# Changes to an antibody Fv against a Lokiarchaeota PCI domain-containing protein

The target was a PCI domain-containing protein from Candidatus Lokiarchaeota.

Target sequence: MDTNDFVKDLNDAQELMRNEKYQAALVILGRLKEADKVGDFDYNLTHKLYQLISNSQSLYNQQKVLRAIKIISQEQKSISFLDLKEFVKKKEKVEIDMQILRREVEILILRSLIECKIEGNKIVF

Starting Fv, numbered sequentially along each chain: VH: QVQLQQSGPRLVRPSQTLSLTCAISGDSITKIGIEWSWIRQSPSRGLEWLGRTVWYSEWYNKYAVSVESRITVNPDTSRNQFTLQLNSVTPEDTALYYCARNLDDGNSGGALAYWGQGTLVTVSS VL: QSALTQPASVSGSPGQSITISCTGTSSGGVKMNYLHWYQQHPDKAPKVLLYEVSKRPSGVSSRFSGSKSGNTASLTISGLQAEDQADYHCQSLASDKRTVFGGGTKLTVL

Modelled complex:
Amino acid sequence: MDTNDFVKDLNDAQELMRNEKYQAALVILGRLKEADKVGDFDYNLTHKLYQLISNSQSLYNQQKVLRAIKIISQEQKSISFLDLKEFVKKKEKVEIDMQILRREVEILILRSLIECKIEGNKIVF
Amino acid sequence: QVQLQQSGPRLVRPSQTLSLTCAISGDSITKIGIEWSWIRQSPSRGLEWLGRTVWYSEWYNKYAVSVESRITVNPDTSRNQFTLQLNSVTPEDTALYYCARNLDDGNSGGALAYWGQGTLVTVSS
Amino acid sequence: QSALTQPASVSGSPGQSITISCTGTSSGGVKMNYLHWYQQHPDKAPKVLLYEVSKRPSGVSSRFSGSKSGNTASLTISGLQAEDQADYHCQSLASDKRTVFGGGTKLTVL
């Protein structure tokens, strides 16, 4: 894989991300991550690659967490981050680390996609 | 304003572990794509990069060849700081130690824009 | 294996232009497109002057300029001033993306 192919694949992944197809973007980015392990690709391109991987994973997680919170908020006034993690794991079949899960909830609040407050180790609707 | 505040012992005995801390204010150690580095300076070798860590939803480390068997750079997200551990020190490790953060990700090529105040560490019996 | 070579010292008079060179070895695979320059006054941490050969951070005087040709990058200081007296370091990447520094250049303003 040469640099032009690497850049083309990065651009393809970005287009998928613009269309909110994060799982498909992660397939391309995963292939590029493997190529980067054995290649001598440009420093800024490698950083761009890891930035896109991180962003796609975060946005994918946010889709799952948002769906979960919309269900939970209809039935409960609050939920702990631990219970949210277990609910997302069972309902969406995705296991999200606790530190990352808190960040995804914070981002959803900043994006105004959920109306809640974080109080210590729990979320209050 | 981003500030890096260093702490740690100034005298270390040969064969012991040198341990230094860099506390971050005005920024988050988990800001995506930011490289957190340790550099040292001595009259005989000038500036010498020792290693770095970067957060892209996982920690990615890279160390200088000269120290890679003895060095660890440890992020601590709960305290918003990162540490240098250098094992089995000798008088050759006597130097002024700096922590540093890169200029904004993706456009800097690894240029180091924010530096701690420096800690002079003497390795002597 | 990869190294950056700088002259140990350079000097100039106020008002002159001076150039400090930084040369990478081709065998080490040093990435000269990622060549950065730092200014360091006595007892102070280094300060980035230029990054990626010629880019100037906000707040750095336009008297500082950078270029490269082949494996040699150059820092040029025009209109030399007394406060320019300092150590100057170049920095780049080896082929394995490890960071390397040059040996440093002491600039004396006569």

All structures and binding outcomes described here were computed, and none was measured in an assay.

## Heavy-chain I32V, Y56F and Y60R

Heavy-chain Ile32 grazed target Ser54 and Arg103. In CDR-H2, Tyr56 hydrogen-bonded to target His47 amid broad helical packing, while Tyr60 bonded to target Lys33. After I32V, Y56F and Y60R, the binder was predicted to bind much as before, so the starting Fv remained the working design.

Val32 met target Gln51, Phe56 kept most of the packing without the hydrogen bonds, and Arg60 put a like charge beside target Lys33. New backbone hydrogen bonds elsewhere may have offset lost salt bridges.

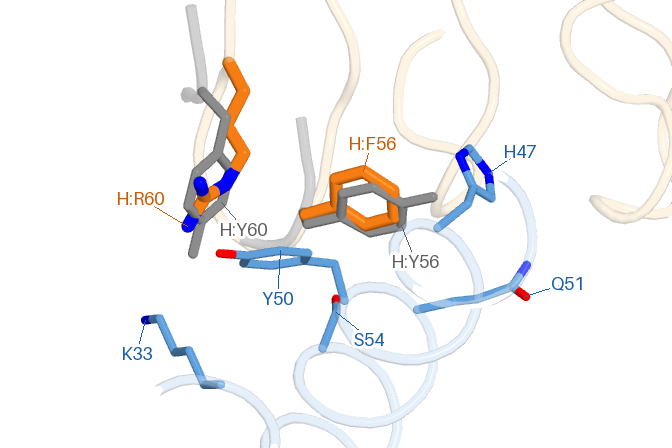
Heavy-chain Y56F and Y60R, with old side chains gray, new ones orange, and target Lys33, His47, Tyr50, Gln51 and Ser54 blue. Here and below, any dashes link polar atoms that lie close in one sampled model; some don't hold up in repeat predictions, and the text doesn't count them.

## Heavy-chain Y60D with light-chain E52Y and S95H

Heavy-chain Tyr60 also rested against target Tyr50, while light-chain Glu52 bonded to target Asn44 and light-chain Ser95 brushed target Asp40. Compared with the working design, the mutant showed a large loss of predicted affinity. It could not be placed reliably; lost aromatic packing was one possible cause.

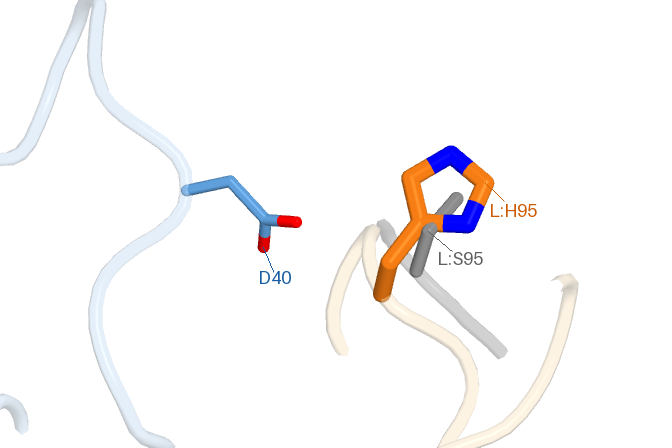
Light-chain S95H near target Asp40, overlaid on the earlier pose.

## Heavy-chain E35S and Y56Q with light-chain K97W

Heavy-chain Glu35 hydrogen-bonded to target Tyr43 and, like heavy-chain Tyr56, to target His47. Light-chain Lys97 formed a salt bridge with target Asp36. According to the model, these replacements likely diminished binding. No dependable pose emerged, perhaps because serine was too short, and tryptophan too bulky and uncharged, to preserve those polar contacts.

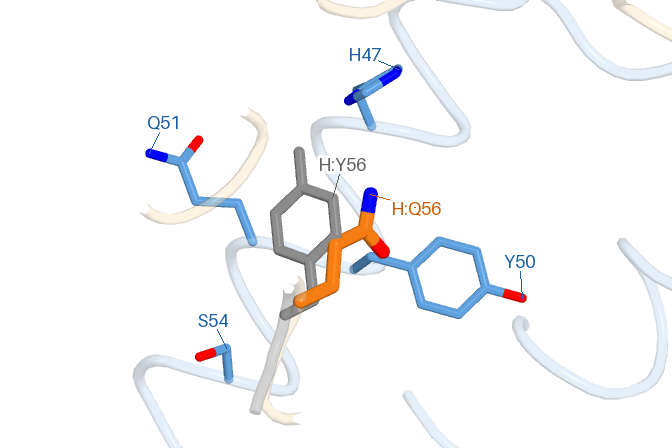
Heavy-chain Y56Q overlaid on the earlier pose, with target His47, Tyr50, Gln51 and Ser54.

## Heavy-chain E35Y and G110S with light-chain K97L

Heavy-chain Glu35 and light-chain Lys97 both lay against target Tyr43, which Gly110 in CDR-H3 touched lightly. The predicted effect of replacing them was strongly detrimental. The resulting geometry was uncertain, but crowding around target Tyr43 or loss of the lysine's charge could have contributed.

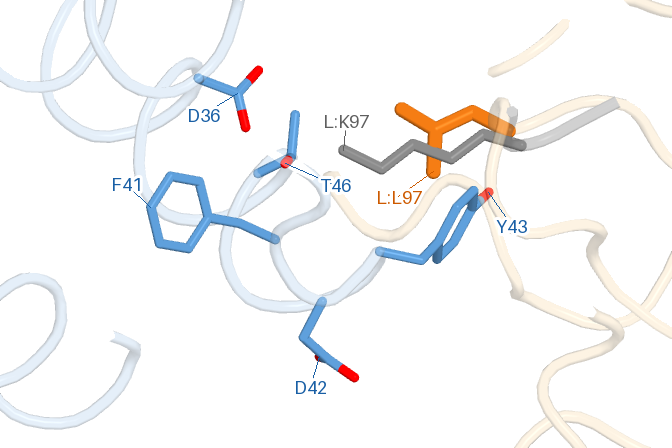
Light-chain K97L overlaid on the earlier pose, near target Asp36, Phe41, Tyr43 and Thr46.

## Heavy-chain G33S, S57T and G110I

Heavy-chain Gly33 and Gly110 skimmed target His47 and Tyr43, respectively, and heavy-chain Ser57 hydrogen-bonded to target Ser54. After these changes, the binder was expected to bind far more loosely. Its contacts could not be assigned with confidence. Each change added bulk, possibly where there was little room.

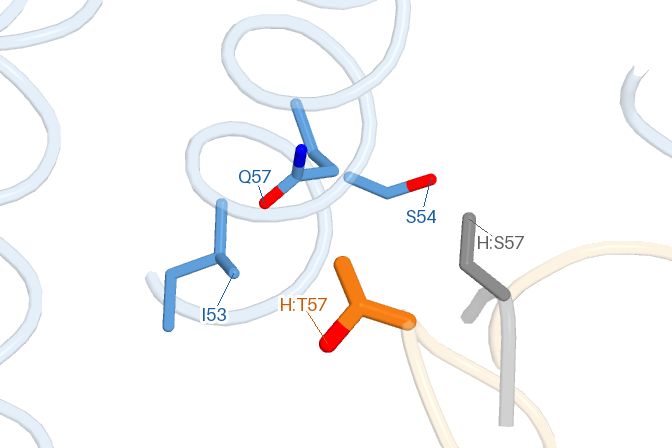
Heavy-chain S57T with target Ile53, Ser54 and Gln57.

## Heavy-chain S57N, N102T and G110P

This mutant again altered the heavy-chain neighbors of target Ser54 and Tyr43, along with heavy-chain Asn102, which had no lasting target contact. Relative to the working design, predicted affinity fell sharply. The model settled on no clear arrangement; proline may have distorted CDR-H3, although its effect was not isolated.

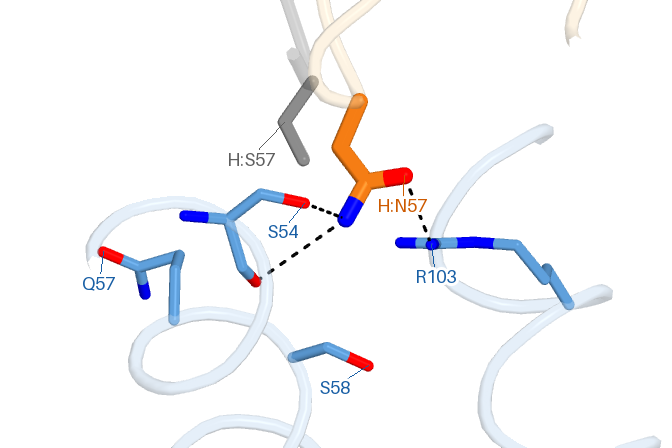
Heavy-chain S57N with target Ser54, Gln57, Ser58 and Arg103.

## Heavy-chain T30Q, D105L and G110V

In the heavy chain, Thr30 just reached target Arg103, Asp105 had no regular target partner, and Gly110 bordered target Tyr43. The model indicated that these changes greatly weakened binding. No pose was trustworthy here either. Every mutant replacing Gly110 fared similarly, suggesting a need for glycine's size or flexibility, though each carried other changes.

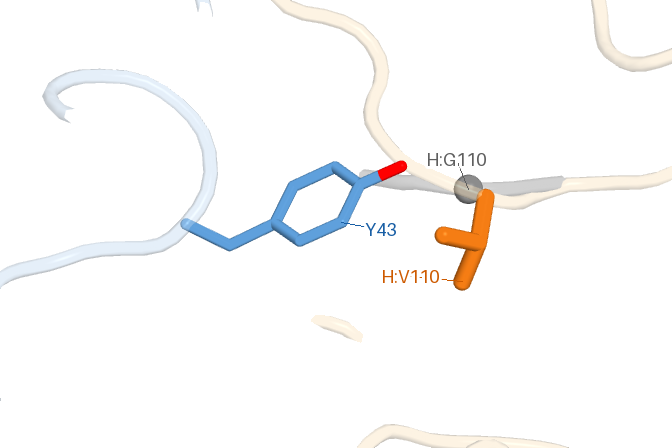
Heavy-chain G110V beside target Tyr43, overlaid on the earlier pose.

## Light-chain L93V

Leu93 in CDR-L3 lay against target Tyr43. The computed effect of L93V on binding was favorable, and this mutant became the working design.

Valine retained that contact, and the heavy-chain Gly109 backbone gained a hydrogen bond to target Asn44. The smaller hydrophobic side chain may have let CDR-H3 settle closer.

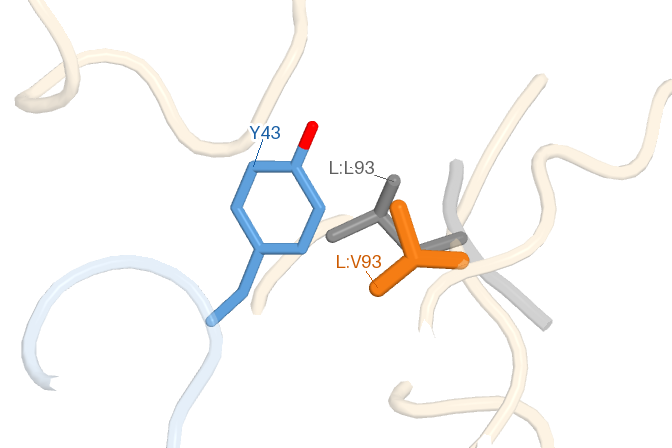
Light-chain L93V beside target Tyr43.

## Light-chain A94E

Neighboring light-chain Ala94 made no persistent contact with the target. After A94E, the binder was predicted to bind about as before, and the change was not kept. Glutamate also found no stable partner, which probably explained the indifference.

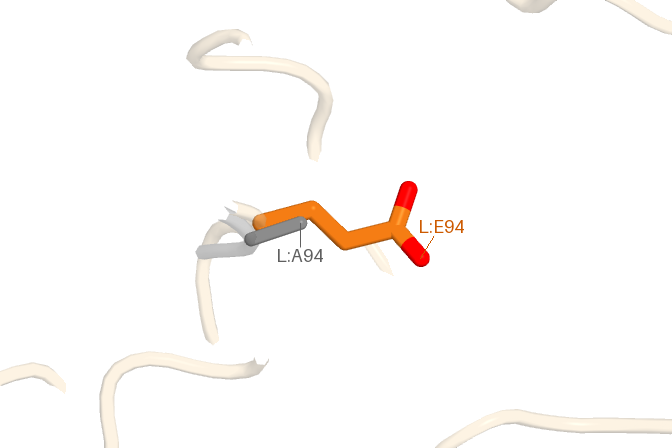
Light-chain A94E, with no target residue close enough to draw.

## Heavy-chain V54T with light-chain V93L and D96N

Heavy-chain Val54 grazed target His47, light-chain Val93 contacted target Tyr43, and light-chain Asp96 had no consistent target contact. Compared with the working design, the mutant gained predicted affinity and was carried forward, restoring Leu93.

The backbones of light-chain Asn96 and heavy-chain Gly110 now bonded to target Asp40 and Tyr43, respectively. Thr54 and Leu93 kept their predecessors' contacts, while heavy-chain Tyr56, Ser57 and Tyr60 lost some hydrogen bonding. Removing a negative charge near target Asp40 plausibly helped, but D96N was never tested alone.

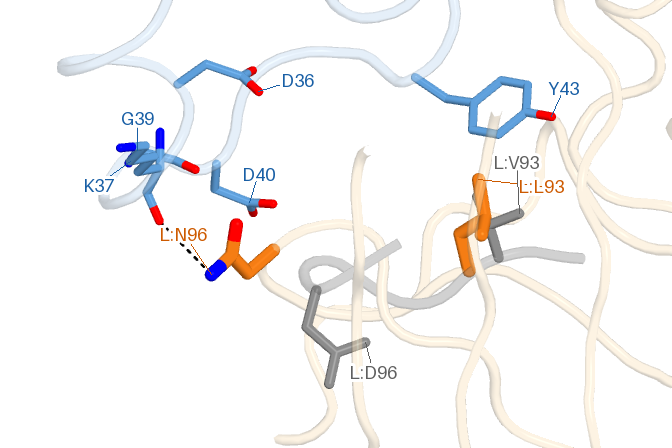
Light-chain D96N and V93L with target Asp36, Lys37, Gly39, Asp40 and Tyr43.

## Heavy-chain I29V and I32E with light-chain A94E

In CDR-H1, Ile29 lacked a steady target partner and Ile32 only brushed target Gln51; light-chain Ala94 now grazed target Asp40. By the model's account, the changes likely enhanced binding, and all entered the working design.

Glu32 hydrogen-bonded to target Gln51 and Ser54, whereas Val29 and Glu94 added no contacts. Heavy-chain Ser57 bonded to target Ser54 and Arg103, and heavy-chain Tyr60 leaned on target Lys33. Glutamate probably suited this polar helical surface better than isoleucine, though the gain belonged to the combination.

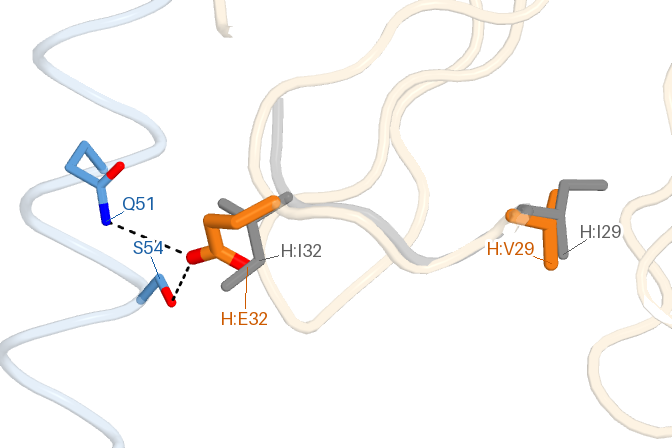
Heavy-chain I32E and I29V with target Gln51 and Ser54.

## Heavy-chain Y56R, Y60F and N102P

In the heavy chain, Tyr56 covered target His47, Tyr50 and Gln51, Tyr60 contacted target Lys33 and Tyr50, and Asn102 skimmed target Tyr43. The predicted effect of these changes was severely detrimental.

Arg56 still bonded to target His47, but both it and Phe60 packed only against target Tyr50, and Pro102 made no stable contact. Heavy-chain Glu32 and Ser57 lost their bonds to target Ser54. Losing the ring at position 56 may have loosened this whole patch.

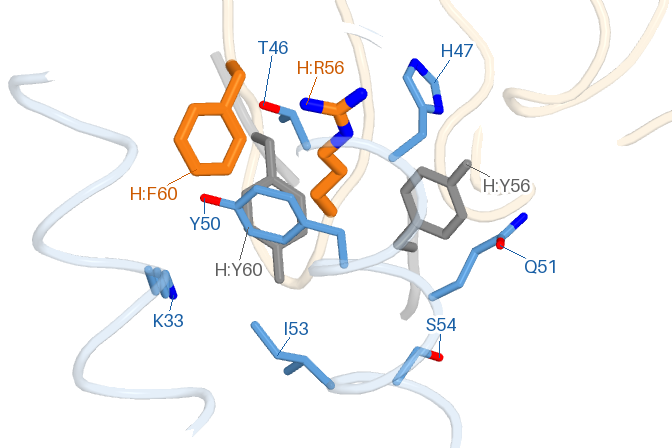
Heavy-chain Y56R and Y60F near target Lys33, His47, Tyr50, Gln51 and Ser54.

## Heavy-chain Y56L

This change isolated heavy-chain Tyr56, with its helical packing and hydrogen bond to target His47. After Y56L, the binder was predicted to bind much more loosely.

The pose shifted, leaving Leu56 against target Tyr50 with a backbone bond to target Lys33. Contacts with target Lys37 appeared, but hydrogen bonds to target Ser54 disappeared. Since phenylalanine had been tolerated in an earlier combination, the aromatic ring seemed more important than its hydroxyl.

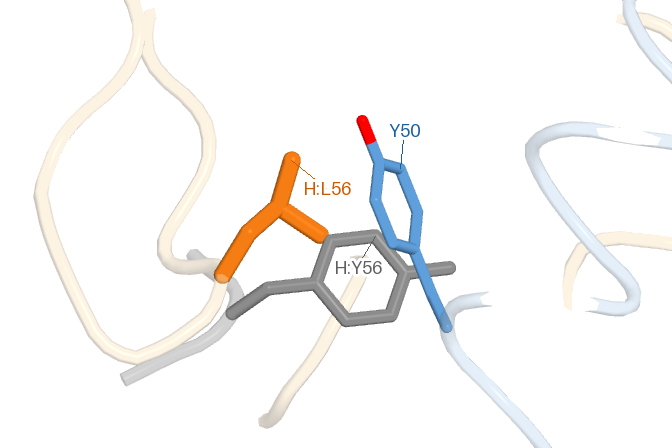
Heavy-chain Y56L beside target Tyr50, with the old binder overlaid on the new pose.

## Heavy-chain E35Y with light-chain S95Y and K97Y

Heavy-chain Glu35 bonded to target Tyr43 and His47, and light-chain Ser95 bordered target Asp40. Light-chain Lys97 engaged target Asp36, Thr46 and the Phe41 backbone. Against the working design, the mutant showed a steep drop in computed affinity. No convincing pose was found; the tyrosines probably could not reproduce the charged residues' polar network.

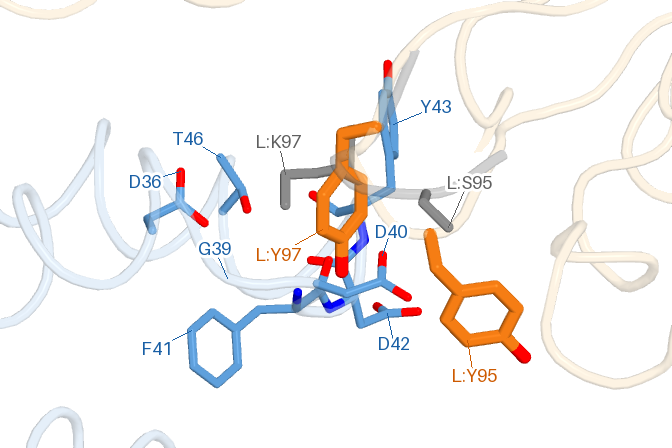
Light-chain K97Y and S95Y overlaid on the earlier pose, near target Asp36, Asp40, Phe41, Tyr43 and Thr46.

## Light-chain K31H

Lys31 in CDR-L1 formed a salt bridge with target Asp40. The model suggested that K31H had essentially no effect on binding, and lysine was retained. Histidine hydrogen-bonded to the same aspartate, apparently an adequate substitute.

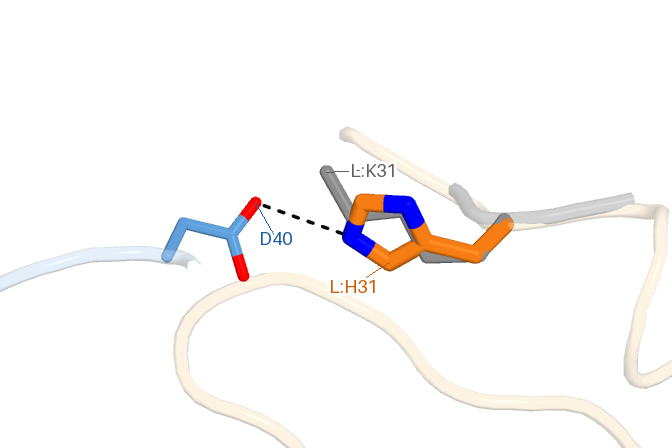
Light-chain K31H beside target Asp40.

## Heavy-chain I29V, I32E and V54T with light-chain A94E and D96N

The best design carried these changes and was predicted to bind far better than the starting Fv, with a confidently modelled interface.

Final sequence: VH: QVQLQQSGPRLVRPSQTLSLTCAISGDSVTKEGIEWSWIRQSPSRGLEWLGRTTWYSEWYNKYAVSVESRITVNPDTSRNQFTLQLNSVTPEDTALYYCARNLDDGNSGGALAYWGQGTLVTVSS VL: QSALTQPASVSGSPGQSITISCTGTSSGGVKMNYLHWYQQHPDKAPKVLLYEVSKRPSGVSSRFSGSKSGNTASLTISGLQAEDQADYHCQSLESNKRTVFGGGTKLTVL

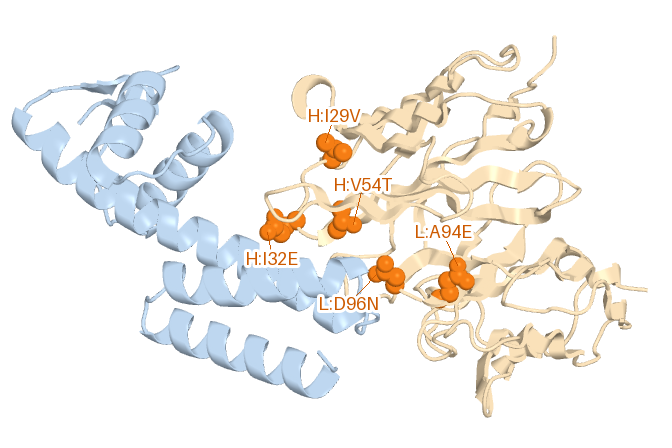
The final complex, with the target pale blue, the binder pale orange, and side chains differing from the start as orange spheres.

The predictions favored an aromatic ring at heavy-chain position 56 against target His47, Tyr50 and Gln51. Around target Tyr43, they favored heavy-chain Glu35 for hydrogen bonding, glycine at heavy-chain 110, leucine or valine at light-chain 93, and a positive light-chain Lys97 reaching target Asp36. Light-chain Tyr34 and heavy-chain Glu58 also held contacts but were never varied.

Polar partners appeared to suit the flanks: heavy-chain Glu32 and Ser57 near target Ser54, and neutral light-chain Asn96 with a hydrogen-bond donor at light-chain 31 near target Asp40. The predictions disfavored non-aromatic residues at heavy-chain 56 and, on the evidence of combined changes only, replacing heavy-chain Glu35, heavy-chain Gly110 or light-chain Lys97.